# Reshaping a nanobody interface with a MarR-type protein

An arginine, long and positively charged, projects from a helix beside the leucine and alanines of this binding site. It belongs to the target, an HTH marR-type domain-containing protein, which also presents an N-terminal strand and a hydrophobic C-terminal helix to a nanobody binder.

Target sequence: MLGGVRLITPAAQILLALARADSPLSYGEIVEITGLPPATVDLNVKKLLAEGLVERRGRRYVLTAAGRARVESLIAEVVGG

Starting nanobody: EVQLVESGGGLVQAGESLRLSCAASGSIGGILFRGWYRQPPGKQREGVAAIIIFGGTRYAESVKGRFAISKANAKNTVYLQMNSLRPEDTAVYYCKVLDIFAIYWGQGTQVTVSS

This is the structural model for those sequences.
Amino acid sequence: MLGGVRLITPAAQILLALARADSPLSYGEIVEITGLPPATVDLNVKKLLAEGLVERRGRRYVLTAAGRARVESLIAEVVGG
Amino acid sequence: EVQLVESGGGLVQAGESLRLSCAASGSIGGILFRGWYRQPPGKQREGVAAIIIFGGTRYAESVKGRFAISKANAKNTVYLQMNSLRPEDTAVYYCKVLDIFAIYWGQGTQVTVSS
Repeated sequence: MLGGVRLITPAAQILLALARADSPLSYGEIVEITGLPPATVDLNVKKLLAEGLVERRGRRYVLTAAGRARVESLIAEVVGG
Repeated sequence: EVQLVESGGGLVQAGESLRLSCAASGSIGGILFRGWYRQPPGKQREGVAAIIIFGGTRYAESVKGRFAISKANAKNTVYLQMNSLRPEDTAVYYCKVLDIFAIYWGQGTQVTVSS
């Protein structure tokens, strides 16, 4: 395969940003790290909260156990593909 | 635009060593995966070694004990130290990186091991 790039979806970017972080991230940090429009972050954080992949700790966000499993699954797909 | 560039390939004799490098030509976000793959002549590309954020290092059975993957965070560089090389290690070697934004592939570097 010749060199190339394949972009990650916004929801996955948020999950991956949280997975890489050593500590909970604020909303502003998620926007800053991902570079996504605030409206896009709002929409996807709500979705991830509703799916139980992310949870609030105060005014910050962390992966749940299910969220971590989803990240591991995403990485496994990338590794295999 | 980010590009991965592999280097360090070449022609060597069986039993010798090579060190491959893979460097990013641009800004890469938080890295979650670094891997080396190879495509032997006439065969499908296969995984060789990887560093995974939660899973540590992984190696294909055929290279365990001979190859070592490592990284230099400050330079966004991943390495593959290949010791005790064998003719069956002959392949084009590619690096692959996952950051939060994208999956990146290099164009590859040829390694040829003669008996």

Every structure and binding outcome described here came from computation rather than experiment. Residues are numbered sequentially along each chain, not by an antibody convention.

In the starting model, binder Phe101, Ile103 and Trp105 formed backbone hydrogen bonds with target Ile8, Arg6 and Gly4, pairing the CDR3 loop and adjoining framework with the target strand. The CDR1 and CDR2 loops lay against the target helices. Each variant was built on the template, meaning the best design up to that point.

## I100V+F101P

The I100V+F101P variant's predicted grip on the target was far looser than before. In CDR3, Ile100 had touched target Leu16, Ala17 and Ile33, whereas valine reached only Leu16. Pro101 lost the packing against target Thr34 and the backbone bond to Ile8, and the pose shifted. Proline has no amide hydrogen to donate, which may have disrupted strand pairing, although neither swap was tested alone. The starting design remained the template.

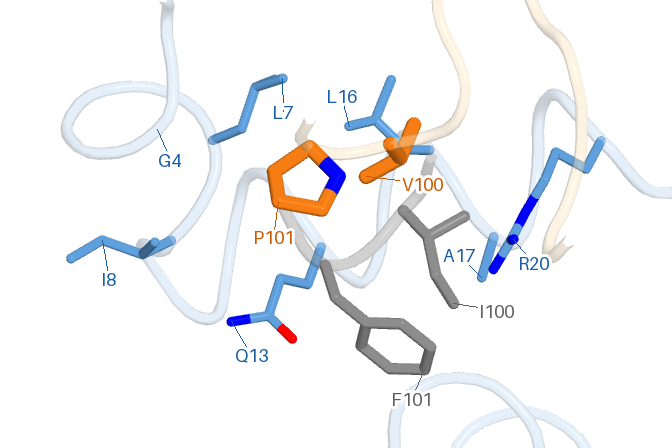
I100V+F101P near target Ile8, Leu16 and Ala17, with old side chains in gray, new ones in orange and target residues in blue. In every panel, a dashed line is a polar contact in that particular model; some don't hold up in repeat predictions, and the text doesn't count them.

## K96W+I103L

Per the model, K96W+I103L probably lowered affinity sharply. Lys96 in CDR3 had hydrogen-bonded to the backbone of target Val78 and Gly81, and tryptophan traded those bonds for packing on Ile75 and Val79. Leu103 kept its backbone bond to target Arg6 but no longer packed against Arg6 or Ile8. Lost polar contacts and altered branching could both have contributed, and the pair was dropped.

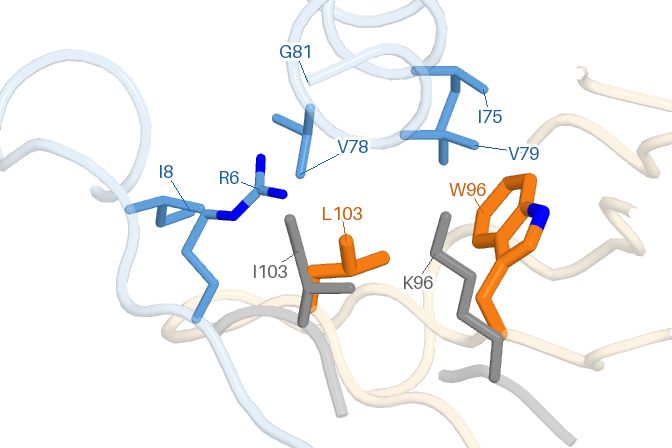
K96W+I103L beside target Arg6, Ile8, Ile75, Val78, Val79 and Gly81.

## F101D+I103E

For F101D+I103E, the computed binding verdict was unfavorable. These CDR3 positions lost their backbone bonds to target Ile8 and Arg6, and the nanobody adopted a different pose in which Asp101 merely grazed target Met1 and Leu2. Burying a carboxylate is costly, so glutamate probably suited the space between target Ile8 and Val78 poorly. The template stood.

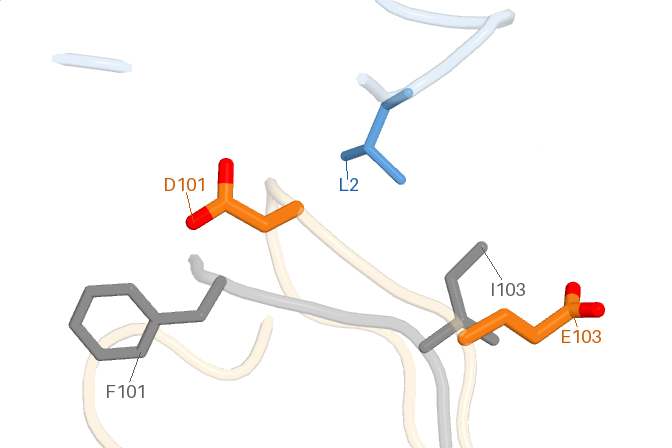
F101D+I103E near target Leu2, with the old binder laid onto the new pose.

## G29S+G30N+F101Q

With G29S+G30N+F101Q, the modelled grip was tighter than before. In CDR1, Ser29 made no stable contact, but Asn30 packed against and hydrogen-bonded to target Arg20, which glycine had only brushed. Gln101 preserved the backbone bond to target Ile8, touched Gln13 and bonded to the backbone of Ile33 and Thr34. The new amide side chains plausibly helped by satisfying polar groups around the hydrophobic surface. All three swaps entered the template.

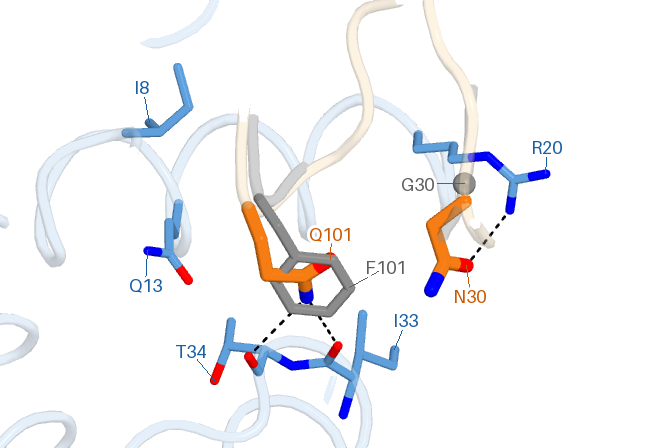
G30N+F101Q among target Ile8, Gln13, Arg20, Ile33 and Thr34.

## F33W+I103T

The model indicated that F33W+I103T probably reduced affinity greatly. In CDR1, Trp33 lay on target Ile75 and Val79, where phenylalanine had covered Val78 and Val79. Thr103 lost the backbone bond to target Arg6 and the contact with Ile8, scarcely reaching Val78 as the pose shifted. Threonine may have been too small and polar for this spot, though the bulkier tryptophan could also have displaced the binder. Neither was retained.

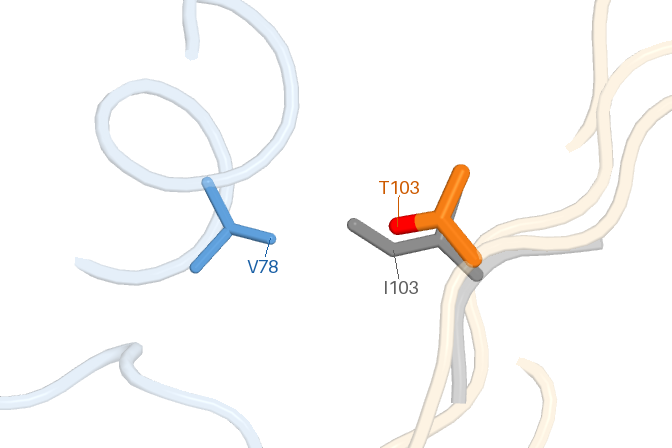
I103T near target Val78, with the old binder laid onto the new pose.

## A102W+I103Y

The predicted verdict on A102W+I103Y was strongly unfavorable. Binder Ala102 had rested on target Leu7, but tryptophan lay along Gly4, Val5 and Arg6. Tyr103 made its backbone bond with target Val5 instead of Arg6 and left Ile8. The large rings apparently forced the paired strands out of register, and the template was kept.

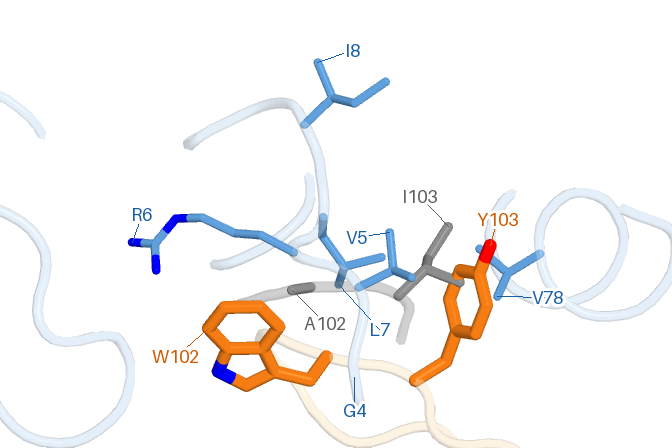
A102W+I103Y beside target Gly4 through Ile8 and Val78.

## A102S+Y104D

The A102S+Y104D variant's computed hold was much looser than the template's. Ser102 and Asp104 in CDR3 still touched target Leu7 and Val5, respectively, while binder Asn30 lost its hydrogen bond to target Arg20. These contacts hardly explain so large a drop, though polar side chains may have been poor partners for leucine and valine. Both swaps were discarded.

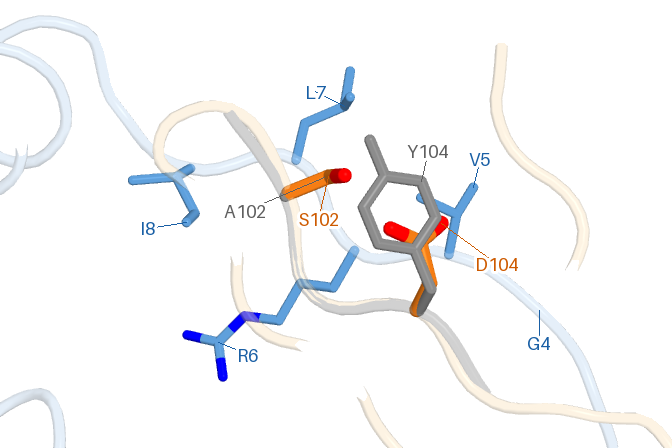
A102S+Y104D along target Gly4, Val5, Arg6, Leu7 and Ile8.

## L32R+L98Y

According to the model, L32R+L98Y probably cut affinity severely. Leu32 in CDR1 had contacted target Leu16 and Arg20, and Leu98 in CDR3 had contacted target Ile8 and Val78. The variant could not be placed reliably, so its contacts are unknown. Charge repulsion near target Arg20 and crowding by the tyrosine are possible causes. The template kept both leucines.

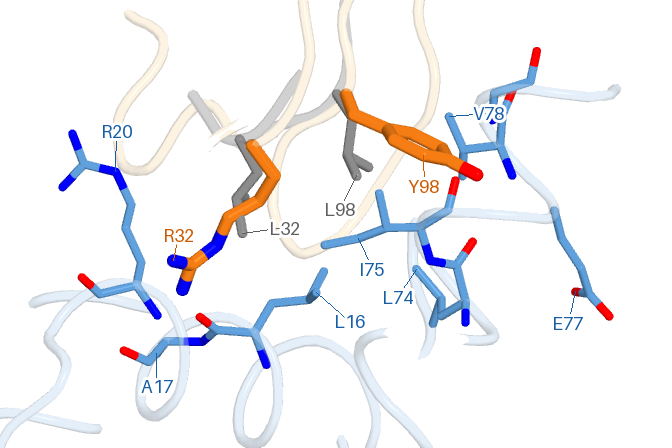
L32R+L98Y laid onto the earlier design's pose, near target Leu16, Arg20, Ile75 and Val78.

## I100V+Y104K

For I100V+Y104K, the predicted verdict was about neutral. Val100 retained isoleucine's contacts with target Gln13, Leu16 and Ala17 and added Ile33 and Thr34. Lys104 rested on target Val5 as tyrosine had. The bond from binder Asn30 to target Arg20 disappeared again, suggesting that its loss alone did not account for the A102S+Y104D result. The template was unchanged.

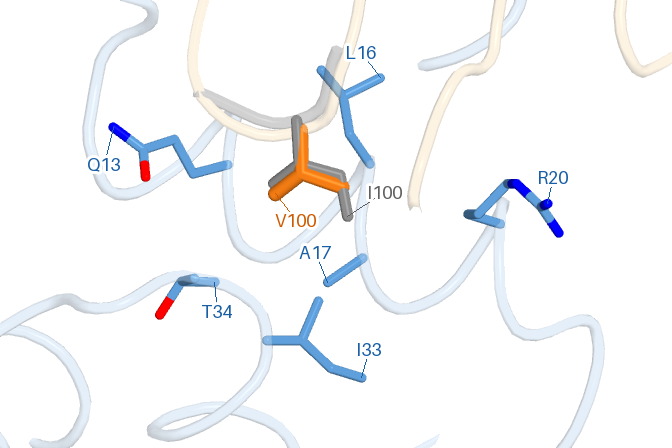
I100V among target Gln13, Leu16, Ala17, Arg20, Ile33 and Thr34.

## F54K+I100V

The F54K+I100V variant was predicted to grip more tightly than before. Phe54 in CDR2 had packed against target Ala19 and Ile75, whereas lysine hydrogen-bonded to the backbone of Ala19 and Ala21. A helix ends there, and its exposed carbonyls would be expected to welcome a positive side chain. Val100 again extended its contacts to target Ile33 and Thr34. The earlier neutral result with I100V points toward Lys54 as the source of the gain, but Y104K clouds that comparison. Both swaps were carried forward.

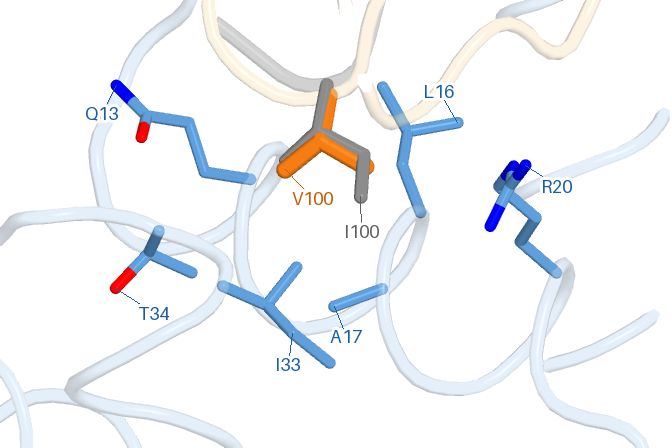
I100V with target Gln13, Leu16, Ala17, Ile33 and Thr34 around it.

## V100S+Q101Y+Y104W

Per the model, V100S+Q101Y+Y104W probably weakened affinity by a wide margin. Ser100 only skimmed the target surface around Leu16 and Ala17 that valine had covered. Tyr101 kept the backbone bond to target Ile8 but exchanged the bonds to Ile33 and Thr34 for packing on Leu7, while Trp104 stayed on target Val5. Lost hydrophobic burial and lost hydrogen bonds were both plausible costs. None of the swaps was adopted.

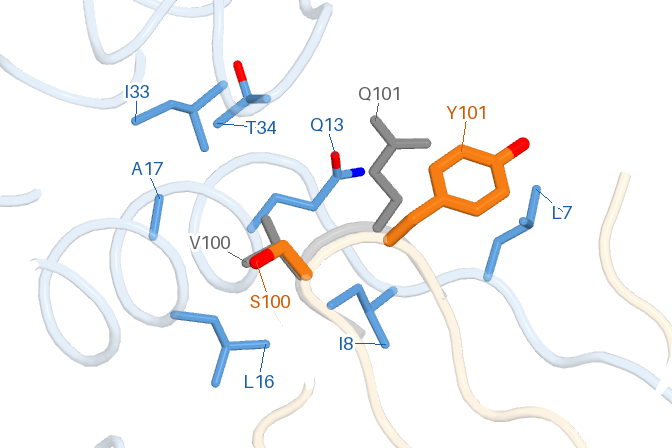
V100S+Q101Y near target Leu7, Ile8, Leu16, Ala17, Ile33 and Thr34.

## F33V+K96F

The modelled verdict on F33V+K96F was favorable. Val33 largely withdrew from the target's C-terminal helix, while Phe96 packed on target Val78 in place of lysine's backbone bonds. The framework also engaged differently: binder Tyr37 moved its hydrogen bond from the backbone of target Val79 to Val78, and binder Gly47 gained a backbone bond with target Gly80. Shrinking one side chain may have made room for the other's ring. The pair joined the template together.

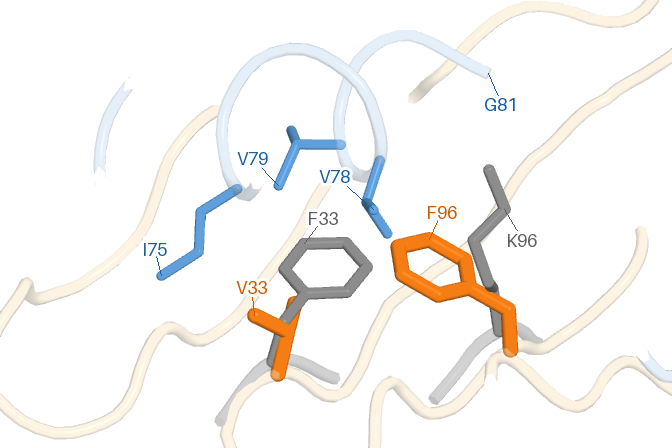
F33V+K96F beside target Ile75, Val78, Val79 and Gly81.

## V33L+F96L

The V33L+F96L variant's predicted grip was looser than before. Leu33 reached target Val79 more fully than valine had, and Leu96 still touched target Val78. However, binder Tyr37 lost its bond to target Val78 and its packing on Gly81, and binder Ile52 left target Val79. Two medium side chains seemingly seated this helix less well than a small one with a ring, so Val33 and Phe96 stayed.

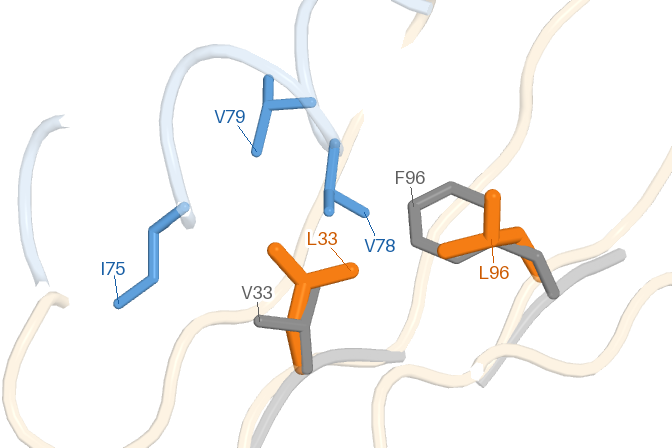
V33L+F96L against target Ile75, Val78 and Val79.

## L32G+Q101N

In the model, L32G+Q101N probably caused a large fall in affinity. Gly32 gave up leucine's packing on target Leu16 and Arg20, and nearby binder Asn30 lost its hold on target Arg20 and Ile33. Asn101 retained the backbone bond to target Ile8 but, being shorter than glutamine, no longer reached Thr34. Either change could have mattered, and both were set aside.

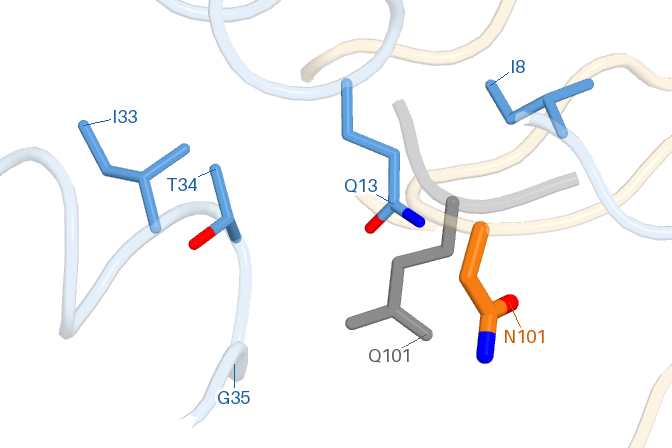
Q101N near target Ile8, Gln13, Ile33, Thr34 and Gly35.

## I52T+F96K+Q101H

For I52T+F96K+Q101H, the computed verdict was unfavorable. Thr52 in CDR2 lost isoleucine's contacts with target Ile75 and Val79. Lys96 touched target Val78 without recovering the backbone bonds that lysine had made earlier. His101 bonded to the backbone of target Ile8, Ile33 and Thr34, so the cost more likely arose at the C-terminal helix, or from bonds lost by binder Asn30 and Lys54. The template held.

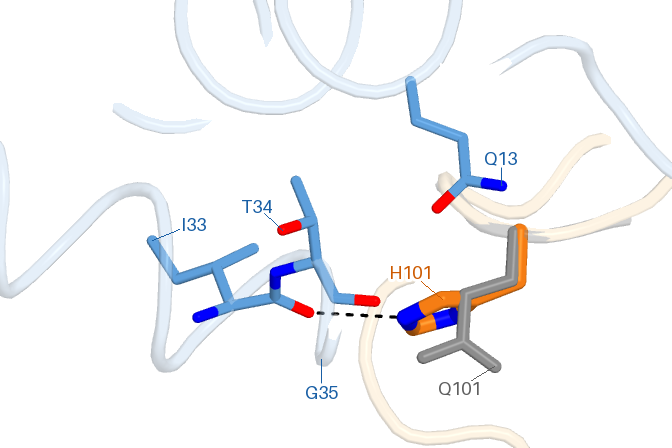
Q101H beside target Gln13, Ile33, Thr34 and Gly35.

## L32V+Q101H

The L32V+Q101H variant's predicted grip was neither appreciably tighter nor looser. Val32 stayed on target Leu16 and exchanged Arg20 for Ile75. His101 left target Gln13 but preserved glutamine's bonds to Ile8 and Thr34. Each replacement appeared to keep the essential chemistry of its position, and the template remained as it was.

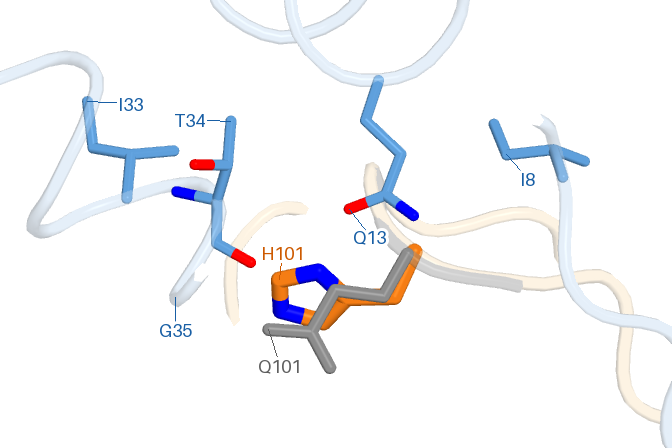
Q101H among target Ile8, Gln13, Ile33, Thr34 and Gly35.

## G29S+G30N+F33V+F54K+K96F+I100V+F101Q

The best design overall was the template established by F33V+K96F. It carried these seven swaps, had a confidently modelled interface and was predicted to bind far better than the starting nanobody.

Final sequence: EVQLVESGGGLVQAGESLRLSCAASGSISNILVRGWYRQPPGKQREGVAAIIIKGGTRYAESVKGRFAISKANAKNTVYLQMNSLRPEDTAVYYCFVLDVQAIYWGQGTQVTVSS

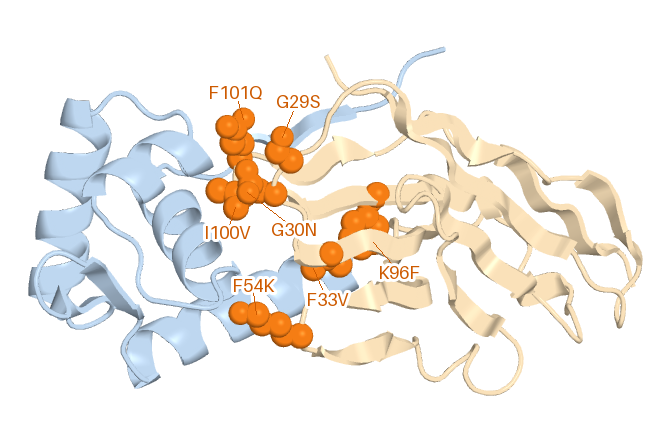
The whole final complex, with the target in pale blue, the binder in pale orange and side chains that differ from the start as orange spheres.

## What the target asks of a binder

The predictions favored a binder paired with the target strand through the backbone of positions 101, 103 and 105. Alongside that pairing, they favored a small Ala102 on target Leu7, with binder Leu98 and Ile103 against target Ile8 and Val78. Every variant that replaced Ile103 fared worse, although each also carried another swap. Binder position 100 suited valine or isoleucine, and position 101 suited glutamine or histidine, which could bond to the backbone of target Thr34.

Around target Arg20, the models favored an amide at binder position 30 and an aliphatic side chain at 32 to cover target Leu16. They also favored binder Lys54 at the helix end, where the final model added a salt bridge to target Asp22. At the C-terminal helix, the preferred binder arrangement combined Val33 and Phe96 with a hydrophobic Ile52 and framework hydrogen bonds from Tyr37 and Gly47.

Because swaps were always combined, the warnings remain inferences. The predictions argued against proline or acidic residues in the binder's strand-pairing segment, large rings at 102 and 103, arginine or glycine at 32, and small polar side chains in place of hydrophobic ones at 52, 100 and 103.